Target, a secreted protein/lipoprotein from Streptomyces (possibly just one domain): MATAEVLAAYRQYLAEVTKAYARASTEGTDIEKYSSGAALATVQSETKAMNKAGQVTTGKPGSTPEVTAISLDRTVPKATITDCMDVSRWTLVDGATRKEVGLPTERLTRYVDVISVEKWRKQWIVIEEKPQERTC

Starting design, a 76-residue minibinder: MEIDFKDSSVTVDEQFNFVDEEIKKNKGKNLEKLFKILEGLISSGPMAQMLAYARLKKKYPDIIKEFEEELKKKKQ

The site spanned target helices, strands and loops. From the binder's third helix, M47 and L51 lay against a patch formed by target Y21, E46, M50, T57, W90 and L92. Binder I42, M50, Y53, E68, L71 and K75 met the target loop around L103 to R107, while binder loops reached target T42 and E133.

Nothing here was tested at the bench, so all structures and effects on binding are a model's predictions. Each variant was built on the best design so far, which I'll call the reference. Changes always refer to binder residues.

The first variant combined M47->S and E68->V. M47 had rested against target Y21, T57 and W90, and E68, in helix 4, against target P104. Following these changes, the complex showed impaired predicted binding. The model could not place the binder reliably. Serine probably left the aromatic patch uncovered, though the valine may also have contributed.

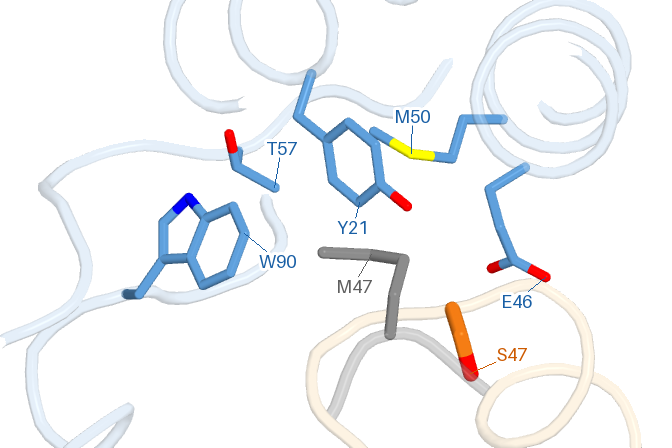
M47->S near target Y21, T57 and W90, with the old side chain in gray, the new one in orange and target residues in blue. Throughout, dashed lines are the polar contacts of just the one model drawn; some don't hold up in repeat predictions, and the text doesn't count them.

Next came K6->S, E22->Q and P46->S. In the loops, K6 had touched target E133 and P46 had grazed target Y111, while E22 in helix 1 had no lasting contact. Predicted target engagement improved, and this became the reference. S6 still touched target E133, S46 met target P131, and Q22 stayed uninvolved. Binder G45 also gained a backbone-to-backbone hydrogen bond with target L108. Removing proline may have let that loop settle, but no change was tested alone.

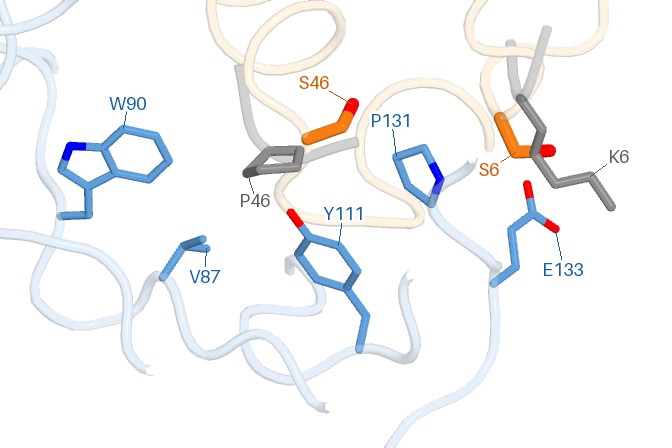
K6->S and P46->S, with target Y111, P131 and E133.

Y53->W was paired with E70->W. Y53, in helix 3, had lain against target L103 and P104; E70, in helix 4, made no persistent contact. For this variant, predicted affinity improved, and both changes were carried forward. W53 kept the tyrosine's contacts and hydrogen bonded to the backbone of target G102. Binder M50 picked up target P104, while binder A48 lost a backbone hydrogen bond to target E46. Since W70 stayed off the interface, the indole at 53 is the likelier cause, offering both a broad face and a hydrogen bond donor.

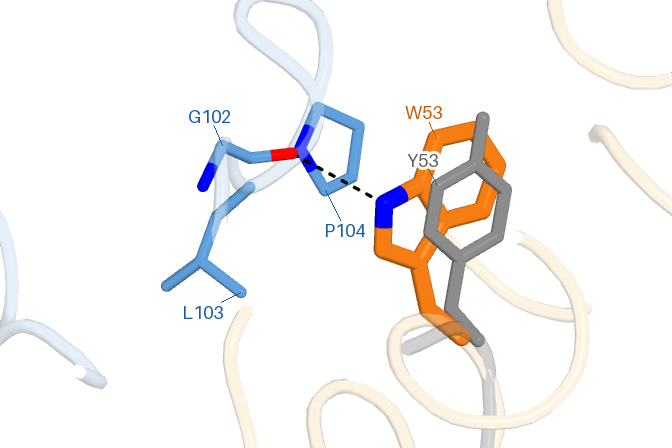
Y53->W beside target G102, L103 and P104.

M47->R and L51->A both altered helix 3. M47 had been touching target Y21, E46, T57 and W90, and L51 target E46, M50 and L92. With these changes, predicted binding was severely impaired, and no dependable binding mode emerged. Adding charge to a largely hydrophobic patch while shortening the neighboring leucine plausibly undermined the packing.

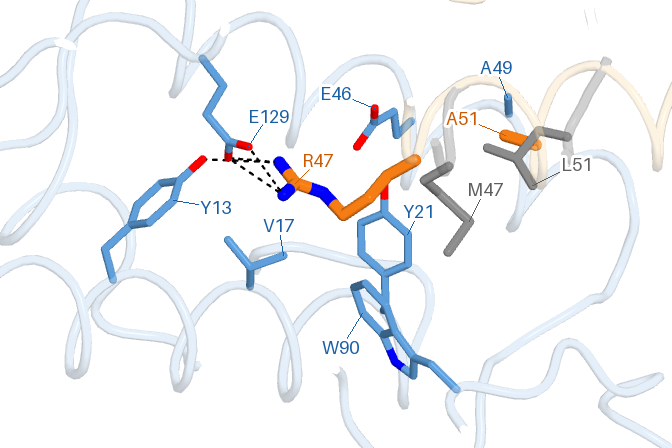
M47->R and L51->A, with target Y21, E46, W90 and E129.

Another variant combined M47->K, M50->E and L51->A. Besides the contacts just described for 47 and 51, this involved binder M50, which lay against target L103, P104 and R107. Computed engagement fell far below the reference, and the binder's position was uncertain. Much of the helix's nonpolar face had been replaced at once, which likely explains the loss without singling out a position.

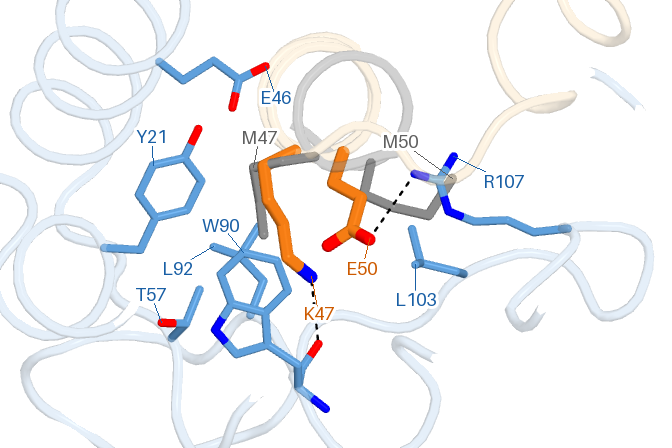
M47->K and M50->E, with target Y21, W90, L103 and R107.

A48->F was tried alone, at a helix 3 position that only brushed target E46. Predicted affinity declined sharply. There was no trustworthy complex to inspect, but my guess is that a phenyl ring did not fit where the helix passed close to the target.

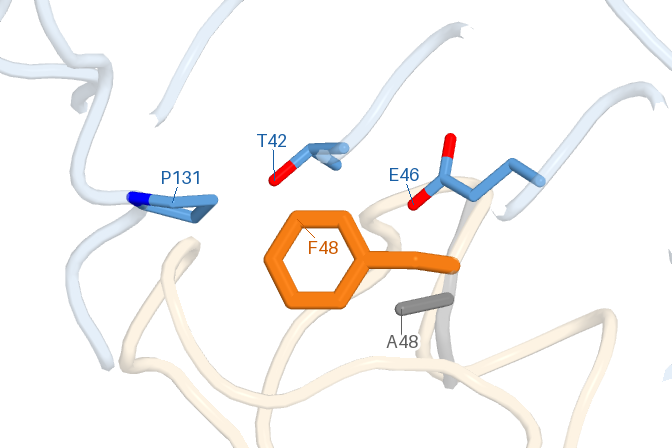
A48->F near target T42, E46 and P131.

S44->L changed a loop residue that had made only glancing contact with target R107, L108, P131 and Q132. Following this change, the complex showed greatly improved predicted binding, and it became the reference. L44 nestled against target L108, Y111, P131, Q132 and E133. Binder S43 gained a backbone-to-backbone hydrogen bond with target L108, although binder S46 lost target P131. Leucine appears to have filled a partly hydrophobic hollow that serine left open, perhaps steadying the adjacent backbone too.

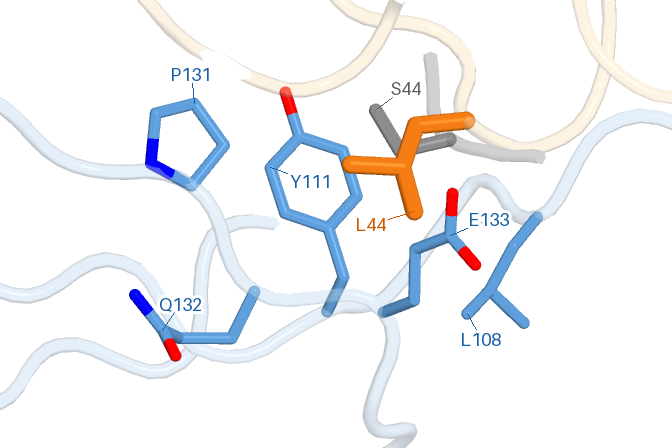
S44->L among target L108, Y111, P131, Q132 and E133.

Then came S43->E with K57->L. S43 had hydrogen bonded to target E133 as well as the L108 backbone, and K57, in helix 3, to the backbone of target G102. Predicted engagement was comparable to the reference, which was kept. E43 retained the backbone bond but put its negative charge near target E133, and L57 only skimmed target V101 and G102. Neither side-chain hydrogen bond seems to have been essential.

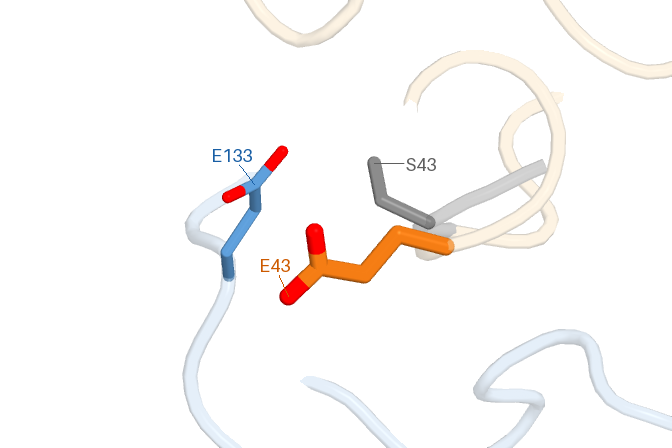
S43->E beside target E133.

G28->T, L44->Y and A54->E were made together. G28 sat in a loop with no regular target contact, L44 filled the hollow by target L108 and Y111, and A54, in helix 3, lightly touched target Q55, L92 and V101. Predicted affinity dropped steeply, and the model found no convincing placement. Tyrosine may have been too bulky for the hollow, but either companion could also have hurt.

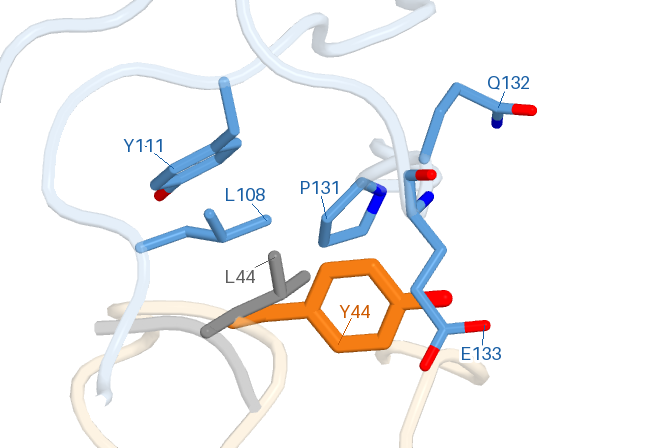
L44->Y, with target L108, Y111 and P131.

The next variant carried S6->T, I42->L and M50->R. S6 had hydrogen bonded to target E133, I42 in helix 2 had touched target P104, and M50 had covered target L103, P104 and R107. The complex showed much weaker predicted binding. T6 made only faint contacts, while L42 kept target P104. R50 touched target V87 and L103 and hydrogen bonded to the target W90 backbone, but sat near the like charge of target R107. Binder S43 lost its hydrogen bonds, and binder M47 lost target E46. I suspect repulsion at 50, though this variant did not isolate it.

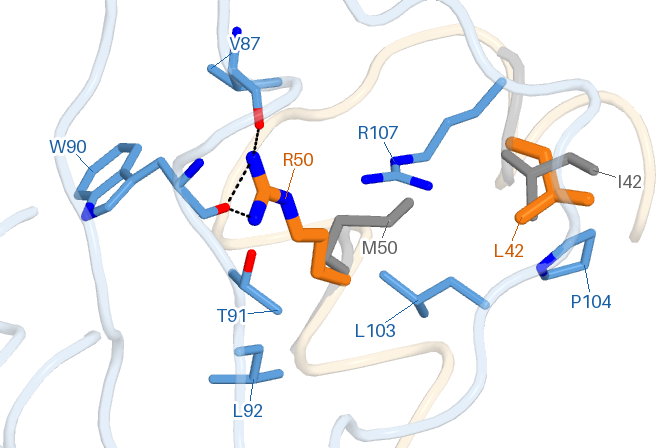
M50->R and I42->L, with target W90, L103, P104 and R107.

S8->E, G45->A and A54->P followed. The loop residues S8 and G45 had hydrogen bonded to the backbones of target E129 and L108 respectively, and A54 had been in light contact near target L92. Modelled engagement was greatly reduced, with no reliable docking arrangement. Each change offered a possible reason: glutamate approached an acidic stretch, alanine restricted the loop backbone, and proline could disrupt helix 3.

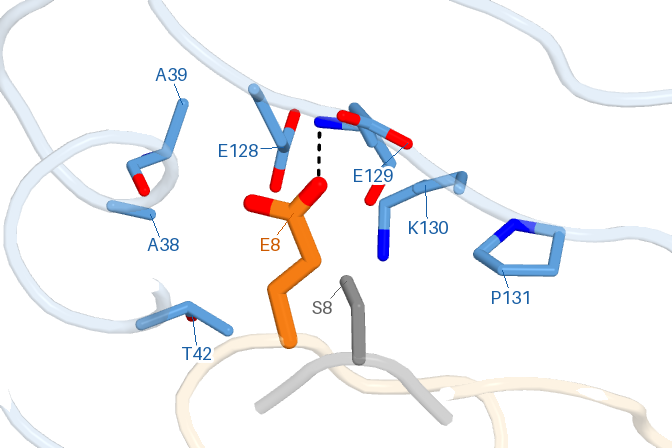
S8->E near target E128, E129 and K130.

D20->E, M47->R and A54->E came next. D20, in helix 1, had no sustained contact, M47 occupied the patch at target Y21 and W90, and A54 lay just within reach of target V101. For this variant, predicted affinity declined heavily. R47 still touched target Y21 and W90, hydrogen bonded to Y21, and formed salt bridges with target E46 and E129. E54 met target V101, and E20 stayed clear. However, binder W53 lost target G102 and L103, and binder S6 lost its packing with target E133. The new salt bridges may not have repaid the cost of burying charge and disturbing W53.

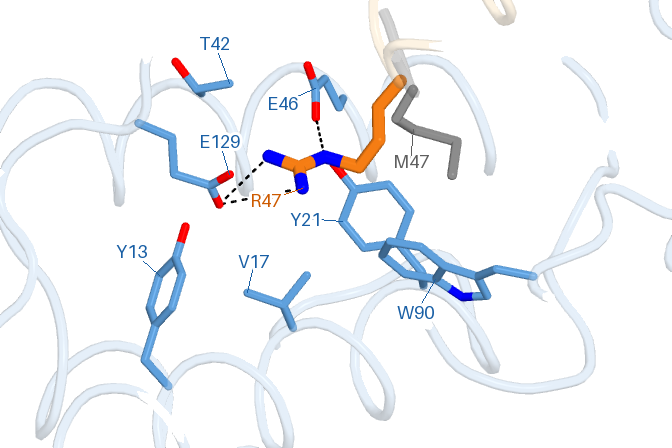
M47->R, with target Y21, E46, W90 and E129.

M50->K was a single change to the methionine lying against target L103, P104 and R107. Predicted binding was strongly impaired. K50 kept target L103 and hydrogen bonded to the target W90 backbone, but gave up P104 and brought positive charge close to R107. Repulsion and lost nonpolar contact probably both mattered. The earlier variant with glutamate here had also fared badly, which is consistent with a preference for a hydrophobic side chain.

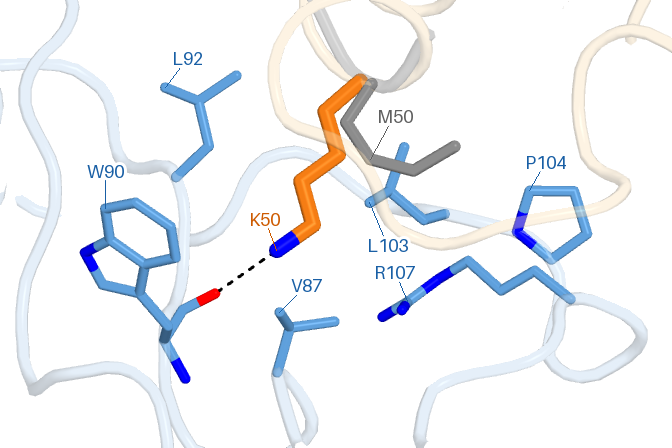
M50->K, with target W90, L103, P104 and R107.

S43->N revisited the loop serine that bonded to target E133 and the L108 backbone. Computed engagement was about level with the reference, which stayed in place. N43 touched and hydrogen bonded to target E133, but the backbone bond was no longer seen. Binder S6 and M47 also lost packing with target E133 and E46 respectively. Position 43 seemed tolerant of different polar side chains.

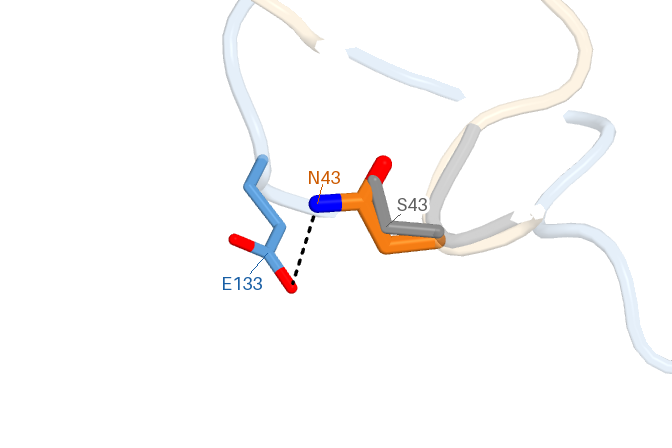
S43->N beside target E133.

M50->Q, L51->E and L71->F were combined. M50 had faced the target L103 loop, L51 had touched target E46, M50 and L92, and L71, in helix 4, had touched target E106. Predicted affinity fell a long way, and the model did not settle on a complex. Making helix 3 more polar was the likely problem, particularly with an acid aimed toward target E46.

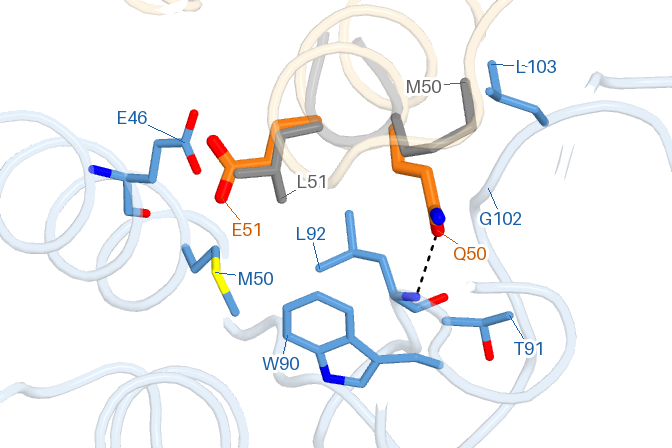
M50->Q and L51->E, with target E46, M50, L92 and L103.

L71->Y alone replaced the leucine resting on target E106. Following this change, predicted binding was essentially unchanged, and the reference was retained. Y71 kept that contact, while binder K75 lost a salt bridge to the same glutamate. There was apparently room for a ring, which suggests that L71->F was not the main trouble in the previous variant.

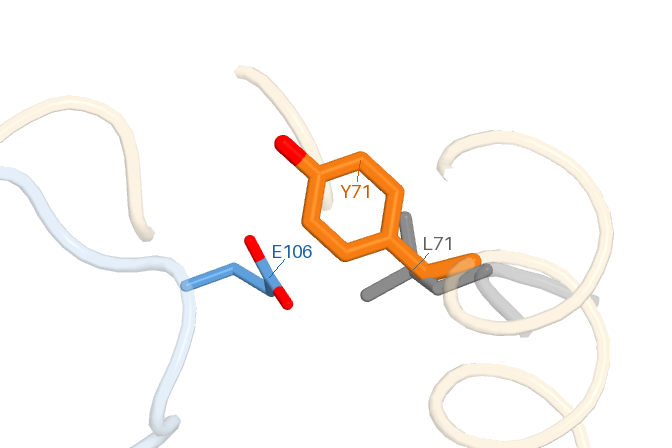
L71->Y beside target E106.

L44->E altered the loop leucine surrounded by target L108, Y111, P131, Q132 and E133. Predicted engagement was far lower than for the reference. E44 kept only target E133, a like-charged neighbor. Binder S43 lost its backbone bond to target L108, and binder K75 its salt bridge. Together with the serine and tyrosine results, this suggests that the hollow suited a medium-sized hydrophobic side chain.

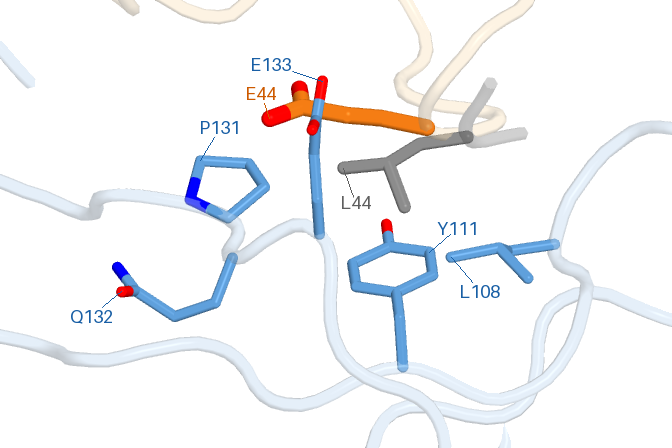
L44->E, with target L108, Y111, P131 and E133.

Another combination was S6->Q, S43->N and M47->E. Both serines had hydrogen bonded to target E133, and M47 had contacted target Y21, E46, T57 and W90. Predicted affinity declined drastically, with no credible placement of the binder. N43 had been tolerated alone, so suspicion falls on the other changes, especially a carboxylate among aromatic rings and next to target E46.

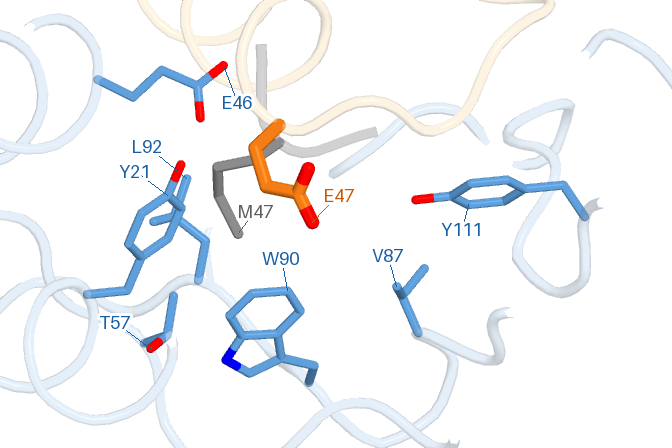
M47->E, with target Y21, E46, T57 and W90.

A48->S changed the helix 3 alanine that just reached target E46. The complex showed about the same predicted binding, so the change was not adopted. S48 made a hydrogen bond to target E46 through its backbone, without evident benefit. Set beside the phenylalanine result, this suggests that small size was what mattered here.

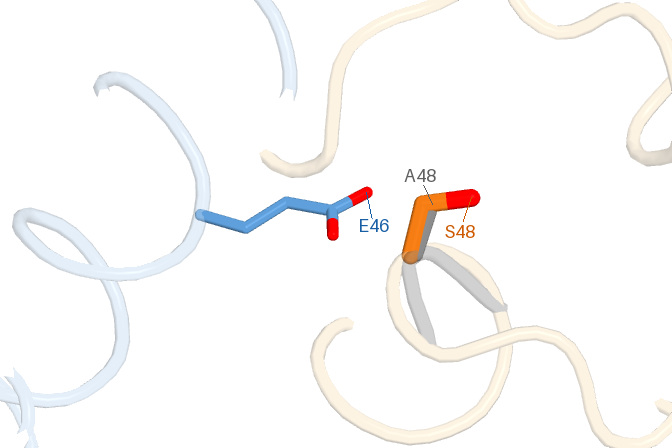
A48->S beside target E46.

The best design overall was the reference established by S44->L, which also carried K6->S, E22->Q, P46->S, Y53->W and E70->W. It was predicted to bind far better than the start, with a confidently modelled interface.

Its sequence: MEIDFSDSSVTVDEQFNFVDEQIKKNKGKNLEKLFKILEGLISLGSMAQMLAWARLKKKYPDIIKEFEEWLKKKKQ

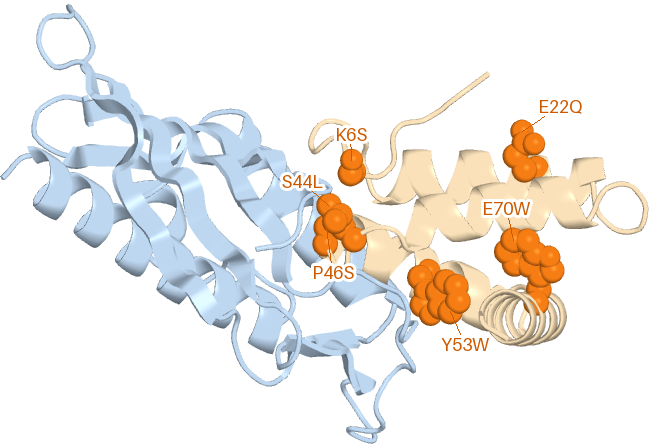
The whole final complex, with the target in pale blue, the binder in pale orange and side chains that differ from the start as orange spheres.

For this target, the predictions favor well-fitted hydrophobic side chains on binder helix 3 and the loop before it. The clearest cases are leucine at 44, in the hollow by target L108, Y111 and P131, and methionine at 50, against target L103, P104 and R107. They also favor keeping M47 on target Y21 and W90, and L51 on target M50 and L92, although those positions were only changed in combinations. Tryptophan at 53 looks well suited to covering the target L103 loop while bonding to its backbone.

Around that core, the predictions favor a small residue at binder 48 and preserving the backbone pairing of binder G45 with target L108. Binder positions 43, 57 and 71 appear more forgiving. The things to avoid are charge at 44, 47, 50 or 51, especially acid near target E133 at 44 or positive charge near target R107 at 50, and bulk at 48 or possibly 44. In these models, new hydrogen bonds and salt bridges did not make up for losing the hydrophobic fit.